A nanobody against the helical face of DhaM

A phenylalanine sits on a helix in the middle of this binding site, with methionine, leucine and valine side chains around it and a glutamate close by. The target is DhaM, the phosphoryl donor subunit of dihydroxyacetone kinase from Macrococcus armenti, and the binder is a 120-residue nanobody (VHH). All structures and outcomes here are computed predictions, not laboratory measurements.

Target sequence: MEILIVSHSEDVAKGTKVLLEQMAKDVVVKTTGGINGEIGTSIDDIIEMFDSVEGEAICFYDIGSSKMNIEMALEMNDYSNIHIAHYPVLEGAFLASVESILGKNTDEIFESLAQNFKEKIK

Starting nanobody: QVQLQESGGGLVQPGGSLRLSCAASGSSFSILASGWYRQTPGNQRELVATILFTGFPAYADSLKGRFTISRENAENTVYLQMNSLKPEDTAIYYCKYDVELGDGTLYDYWGQGTQVTVSS

Backbone model:
């Protein structure tokens, strides 16, 4: 299981990855965010990250325009193994990382997310 | 340096309760997460519960509902309330603090462990 983070800020994405890997040893976290050191998301970078995933993944995002780029990437290729989480990035990815290390599958993790958080609204 | 002081372990009957505590002290650190692991002889340490600096907790499945993790920010102390204890909960319990040091280094500190024994 891999945890994916898409943020408009490169620093936010990378900082979140570092924290998750410190707190949940052996978790695989992949990130994308920023465009040449500035705020934004790149659909090409999202596609590259999605293409690198082996097996199942849960993808978190920070804001609505990141979600739009993720949705566009999903329309361009078949990524049935990548599950988009509409939950808070830090606390959601923390829960998913811990439960991934405990061996839970995507369905079990999404059940936990739904029990602990309200789903984001478009 | 960060020093950890664990307390609250001991011998208890099945169905009983214990409250573990672990206080962190030292200079120039910020707590990112803290938690509890346990270990039986011949096995790896396993996660019991962990709590993020925001107060959000995560639990191992087999322990959910019986154990509650909480923290006290003013004293840098994490607690594990263990209820409805069973003989299989017998283990050495270790607290862990994930911290950011004053120089920005991320580091984890482990307590020395406290024995919990559940037996009639």

Numbering runs sequentially along each chain and follows no antibody scheme. In the starting model, the nanobody's CDR2 covers the target's Met23, Leu90, Glu91, Phe94, Leu95 and Val98 and reaches its loop residue Phe117. CDR1 and CDR3 meet the target helix carrying Leu19, Gln22 and Met23, while the framework touches target Leu102 and Lys104. Each step mutates the baseline, meaning the best nanobody so far.

Step 1. The A58V variant is predicted to bind the target far worse than the starting design. Ala58 in CDR2 rests against target Val98, and with valine there the nanobody has no reliable placement. Valine adds only two methyl groups beside a hydrophobic surface, and the contacts do not explain so large a loss. The mutation is dropped.

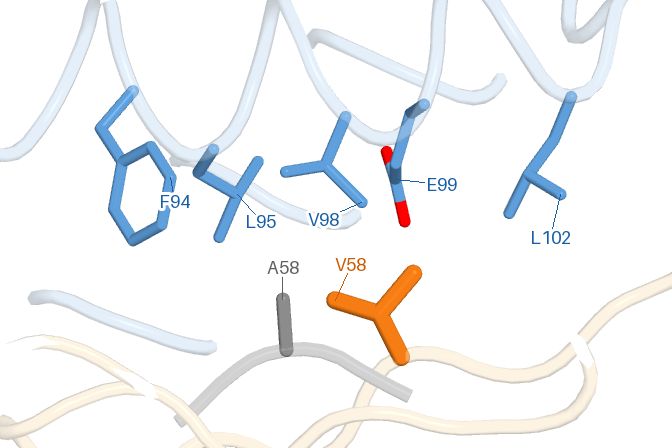
A58V beside target Phe94, Leu95, Val98, Glu99 and Leu102, with the old side chain in gray, the new one in orange and the target residues in blue. Throughout, dashed lines are the polar contacts of just the one model drawn; only those that persist from model to model count as bonds in the text.

Step 2. S28T appears inconsequential for predicted binding. Neither serine nor threonine at this CDR1 position keeps a lasting contact with the target, so the extra methyl group presumably has nothing to act on. The baseline keeps Ser28.

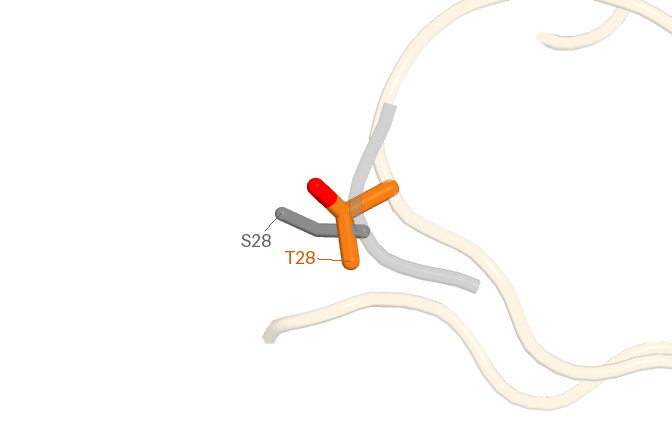
S28T, with no target residue near enough to be drawn.

Step 3. If we introduce L52M/F53M, we can expect much looser binding. In CDR2, Leu52 lies among target Met23, Leu90, Glu91 and Phe94, and Phe53 leans on target Leu90. The double mutant yields no convincing complex and is discarded. A branched side chain and a rigid ring both give way to flexible chains, and this step alone cannot say which change matters.

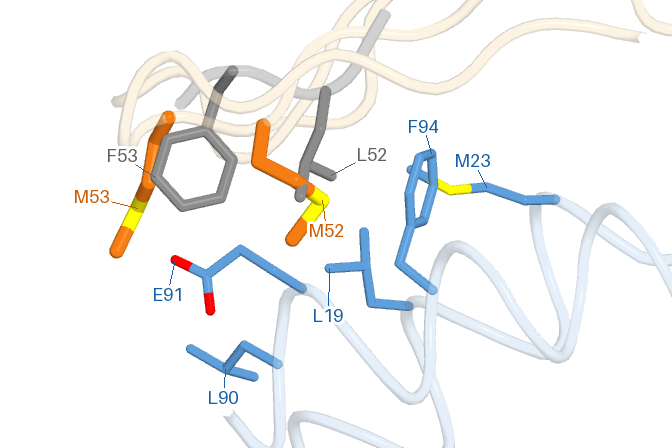
L52M/F53M near target Leu19, Met23, Leu90, Glu91 and Phe94.

Step 4. The predicted effect of A33P/L52R/F53Y is strongly unfavorable for binding. Ala33 in CDR1 touches target Met23, next to the patch that binder Leu52 and Phe53 cover, and the variant cannot be placed with confidence. Proline may distort CDR1, arginine brings a charge into a mostly hydrophobic spot despite the nearby target Glu91, and tyrosine adds a hydroxyl that may lack a partner. Any of these could be responsible, and none is kept.

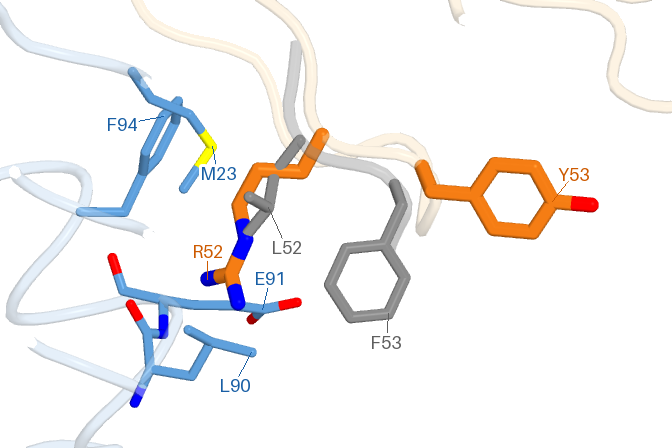
L52R/F53Y laid onto the earlier design's pose, with target Met23, Leu90, Glu91 and Phe94.

Step 5. For the D98R variant, the computed affinity declines sharply. Asp98 in CDR3 sits against target Met23, and with arginine the binding mode becomes uncertain. The mutation reverses the charge and greatly lengthens the side chain, either of which may be hard to accommodate beside the helix. The starting design remains the baseline.

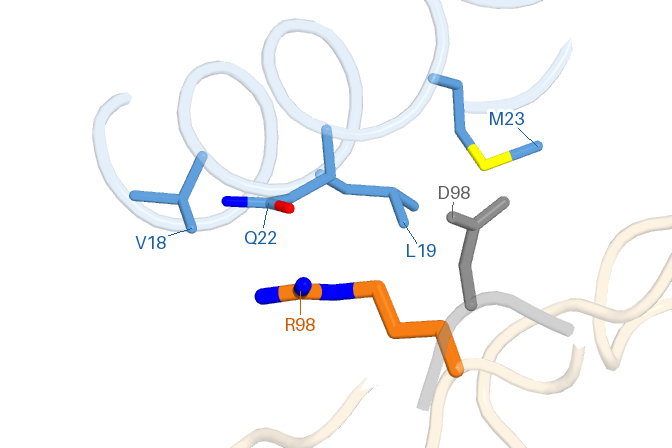
D98R beside target Val18, Leu19, Gln22 and Met23.

Step 6. The L52M variant binds the target better in the prediction and becomes the baseline. Met52 touches the same target residues as leucine does: Met23, Leu90, Glu91 and Phe94. Its unbranched chain may settle among them more easily. Elsewhere, target Gln22 gains a contact with binder Leu32 and a backbone hydrogen bond with binder Tyr107, although binder Asp61 comes near the like charge of target Glu108. Since L52M helps by itself, the loss in step 3 points to F53M, alone or through the pairing.

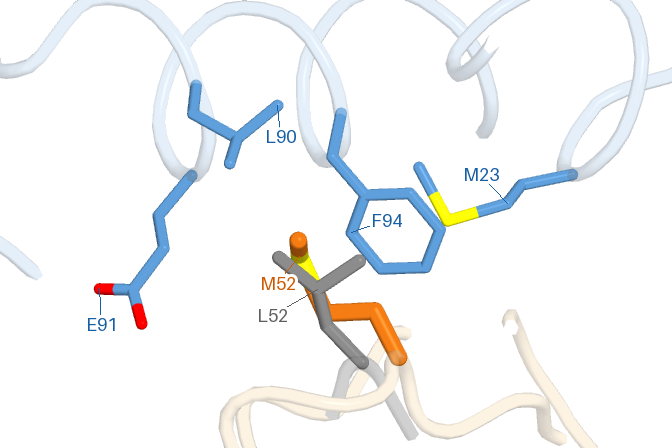
L52M among target Met23, Leu90, Glu91 and Phe94.

Step 7. L32F appears highly detrimental to modelled binding. Leu32 in CDR1 fits against target Leu19, Gln22 and Met23, whereas the phenylalanine variant finds no dependable position on the target. Both residues are hydrophobic, so the size and flat shape of the ring are the likelier problem. Leu32 stays.

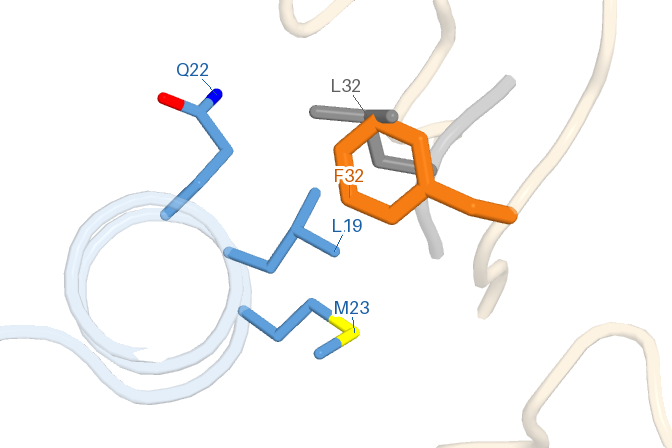
L32F next to target Leu19, Gln22 and Met23.

Step 8. If we introduce A58V on the Met52 baseline, the prediction is tighter binding. Alanine reaches only target Val98, while valine also meets Phe94 and Leu95, plausibly burying more of this hydrophobic helix face. Binder Asp98 also gains a hydrogen bond to target Gln22. The same mutation fares badly in step 1, and the two backgrounds differ only at position 52, so methionine there may seat CDR2 in a way that suits valine. Val58 is carried forward.

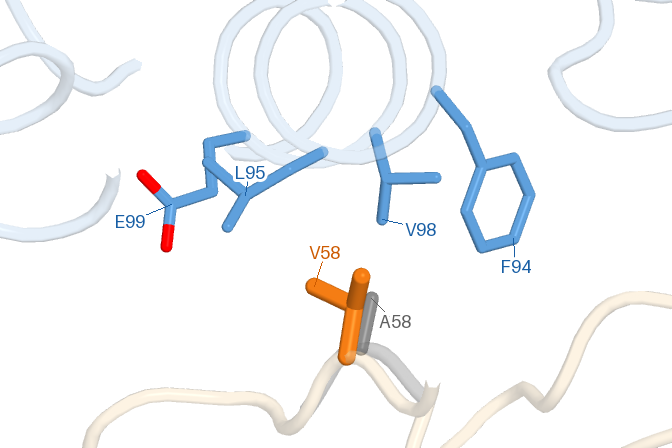
A58V beside target Phe94, Leu95, Val98 and Glu99.

Step 9. The computed effect of M52F/Y107H on binding is very unfavorable. Met52 is in the center of the interface, while Tyr107 in CDR3 now only grazes target Gln22. The variant has no well-defined bound arrangement. A ring crowding the space between target Met23 and Phe94 is a reasonable suspect, but the histidine is not tested separately. Both mutations are dropped.

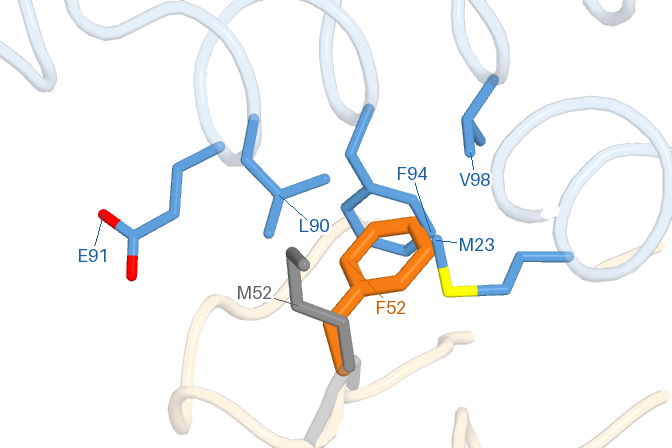
M52F laid onto the earlier design's pose, with target Met23, Leu90, Glu91, Phe94 and Val98.

Step 10. For the A33S/F56L variant, the predicted affinity improves, and both mutations join the baseline. Ser33 keeps alanine's contact with target Met23. Leu56 in CDR2 holds on to target Glu91, Asn116 and Phe117 but gives up the ring's contacts with Phe94 and Leu95. A smaller hydrophobic residue may sit more comfortably between helix and loop, but the contacts show no obvious gain, and the credit cannot be assigned to either mutation.

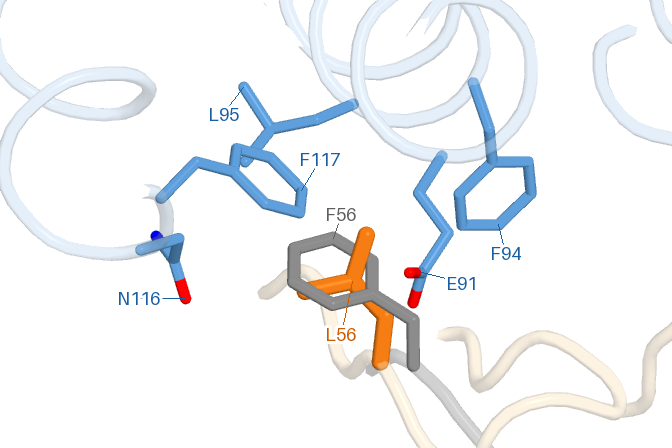
F56L among target Glu91, Phe94, Leu95, Asn116 and Phe117.

Step 11. The T50A/L106R/D108E variant is expected to bind the target far worse. Thr50 in CDR2 touches target Val98. In CDR3, Leu106 lies against target Val18 and Gln22, and Asp108 forms a salt bridge with target Lys25. The mutations shrink the first side chain, charge the second and lengthen the third, and no trustworthy complex results. Their effects cannot be separated, and the baseline is unchanged.

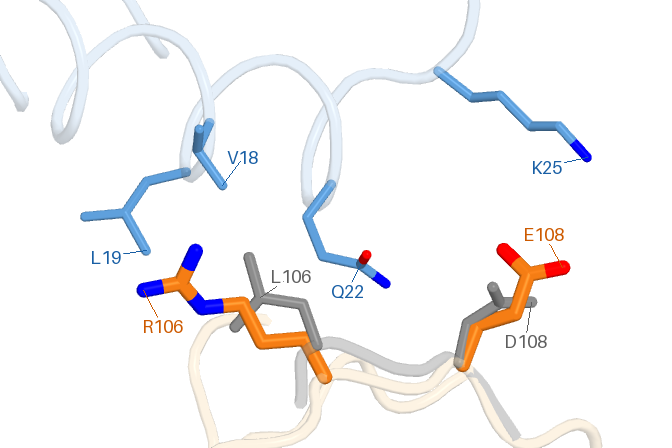
L106R/D108E near target Val18, Leu19, Gln22 and Lys25.

Step 12. Y107L appears to make little difference to computed binding. Tyr107 only brushes target Gln22, and Leu107 makes a backbone hydrogen bond to it. Such a bond needs no particular side chain, which may be why the ring is dispensable and leucine offers no clear advantage. The baseline keeps Tyr107.

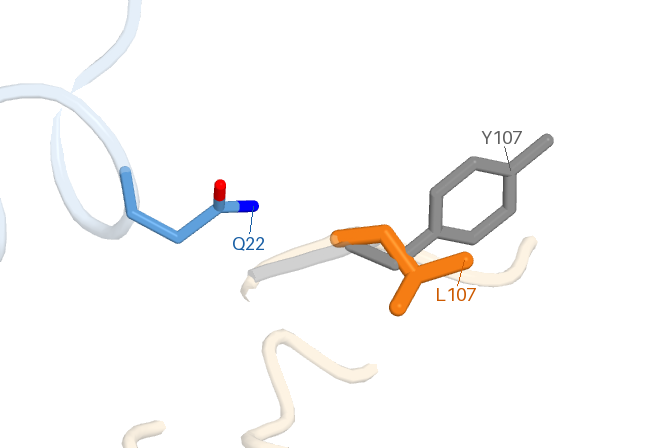
Y107L beside target Gln22.

Step 13. If we introduce E100M, the modelled binding stays about level. Glu100 in CDR3 has no consistent partner on the target, and methionine just reaches target Leu19. That glancing contact is apparently too small to matter, and the mutation is not adopted at this step.

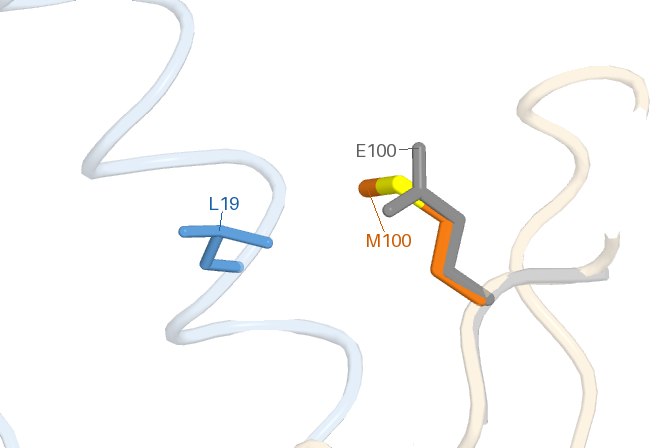
E100M near target Leu19.

Step 14. The predicted effect of S34Q/F53W/E100M is favorable for binding, and all three mutations enter the baseline. Trp53 keeps phenylalanine's contact with target Leu90 and extends to Met23. Position 34 in CDR1 has no regular target contact before or after, and Met100 again only skims target Leu19. With E100M neutral by itself, the larger ring spanning two hydrophobic residues is the most plausible explanation, though an indirect contribution from Gln34 or from the combination remains possible.

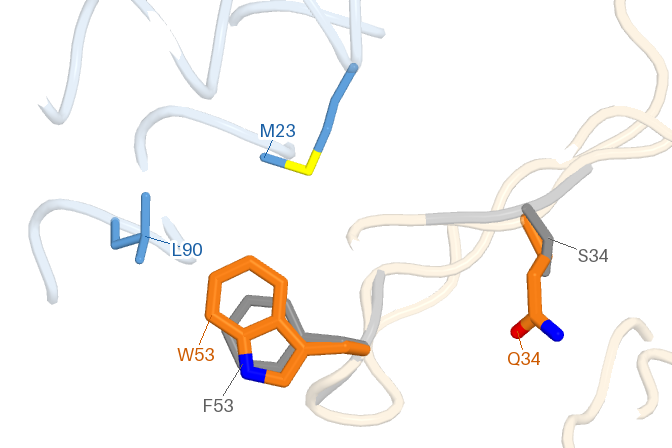
F53W/S34Q with target Met23 and Leu90.

Step 15. For the I51L/T54I/D108M variant, the expected affinity falls steeply. Thr54 in CDR2 lies against target Glu91 and hydrogen bonds to it, while binder Ile51 and Asp108 make only marginal contact with target Phe94 and Gln22, respectively. The variant's position on the target is unresolved. Isoleucine has no hydroxyl to offer the glutamate, which could explain the loss, but the other two mutations may also disturb their loops. None is kept.

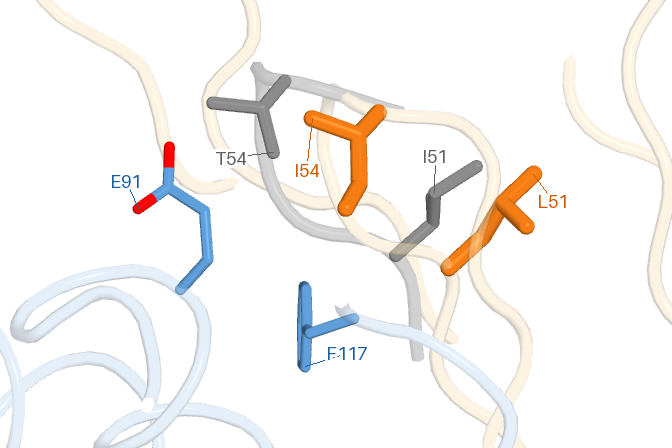
T54I/I51L with target Glu91 and Phe117.

Step 16. The L56S variant is predicted to bind the target far worse. Leu56 nestles against target Glu91, Asn116 and Phe117, whereas serine makes only faint contact with Glu91 and Phe94. The short polar side chain loses the reach to Asn116 and Phe117, suggesting that this position needs hydrophobic bulk. Leu56 stays.

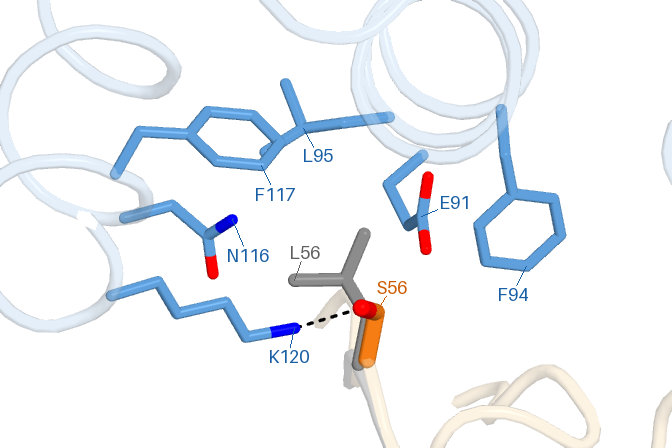
L56S among target Glu91, Phe94, Leu95, Asn116, Phe117 and Lys120.

The best design overall is the one from step 14, which carries A33S/S34Q/L52M/F53W/F56L/A58V/E100M. It has a confidently modelled interface and is predicted to bind far better than the starting nanobody.

Final nanobody: QVQLQESGGGLVQPGGSLRLSCAASGSSFSILSQGWYRQTPGNQRELVATIMWTGLPVYADSLKGRFTISRENAENTVYLQMNSLKPEDTAIYYCKYDVMLGDGTLYDYWGQGTQVTVSS

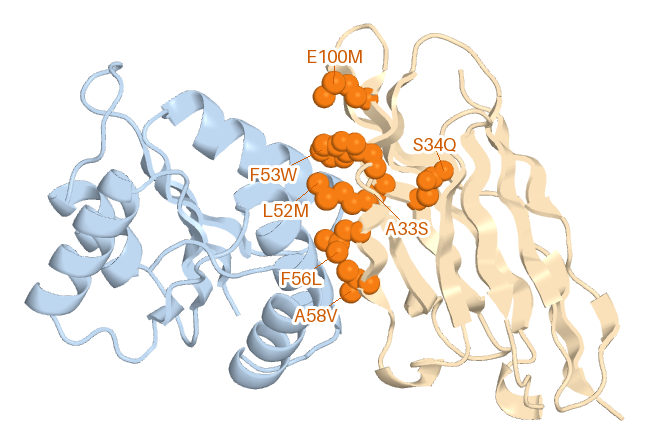
The whole final complex, with the target in pale blue, the nanobody in pale orange and the side chains that differ from the start as orange spheres.

The predictions favor a binder whose CDR2 covers the surface around target Phe94 with well-fitted hydrophobic side chains. That means a flexible methionine at binder position 52, a large aromatic at 53 across target Met23 and Leu90, and a residue with leucine's bulk at 56 against target Phe117. Valine at 58 extends the coverage, but it helps with Met52 and hurts with Leu52. Around this core, the favored design keeps Leu32 and a small residue at 33 against target Met23, Thr50 against target Val98, Leu47 against target Leu102 and Leu106 against target Gln22. Short polar side chains supply the rest: binder Thr54, Asp98 and Asp61 pair with target Glu91, Gln22 and Lys104, respectively.

The clearest things to avoid, according to the predictions, are phenylalanine at binder position 32, serine at 56 and arginine at 98, followed by methionine at 53 alongside Met52. Arginine or phenylalanine at 52, isoleucine at 54 and arginine at 106 are suspect too, though each appears only in combination with other mutations. The single changes tried at the peripheral positions 28, 100 and 107 leave predicted binding about where it is.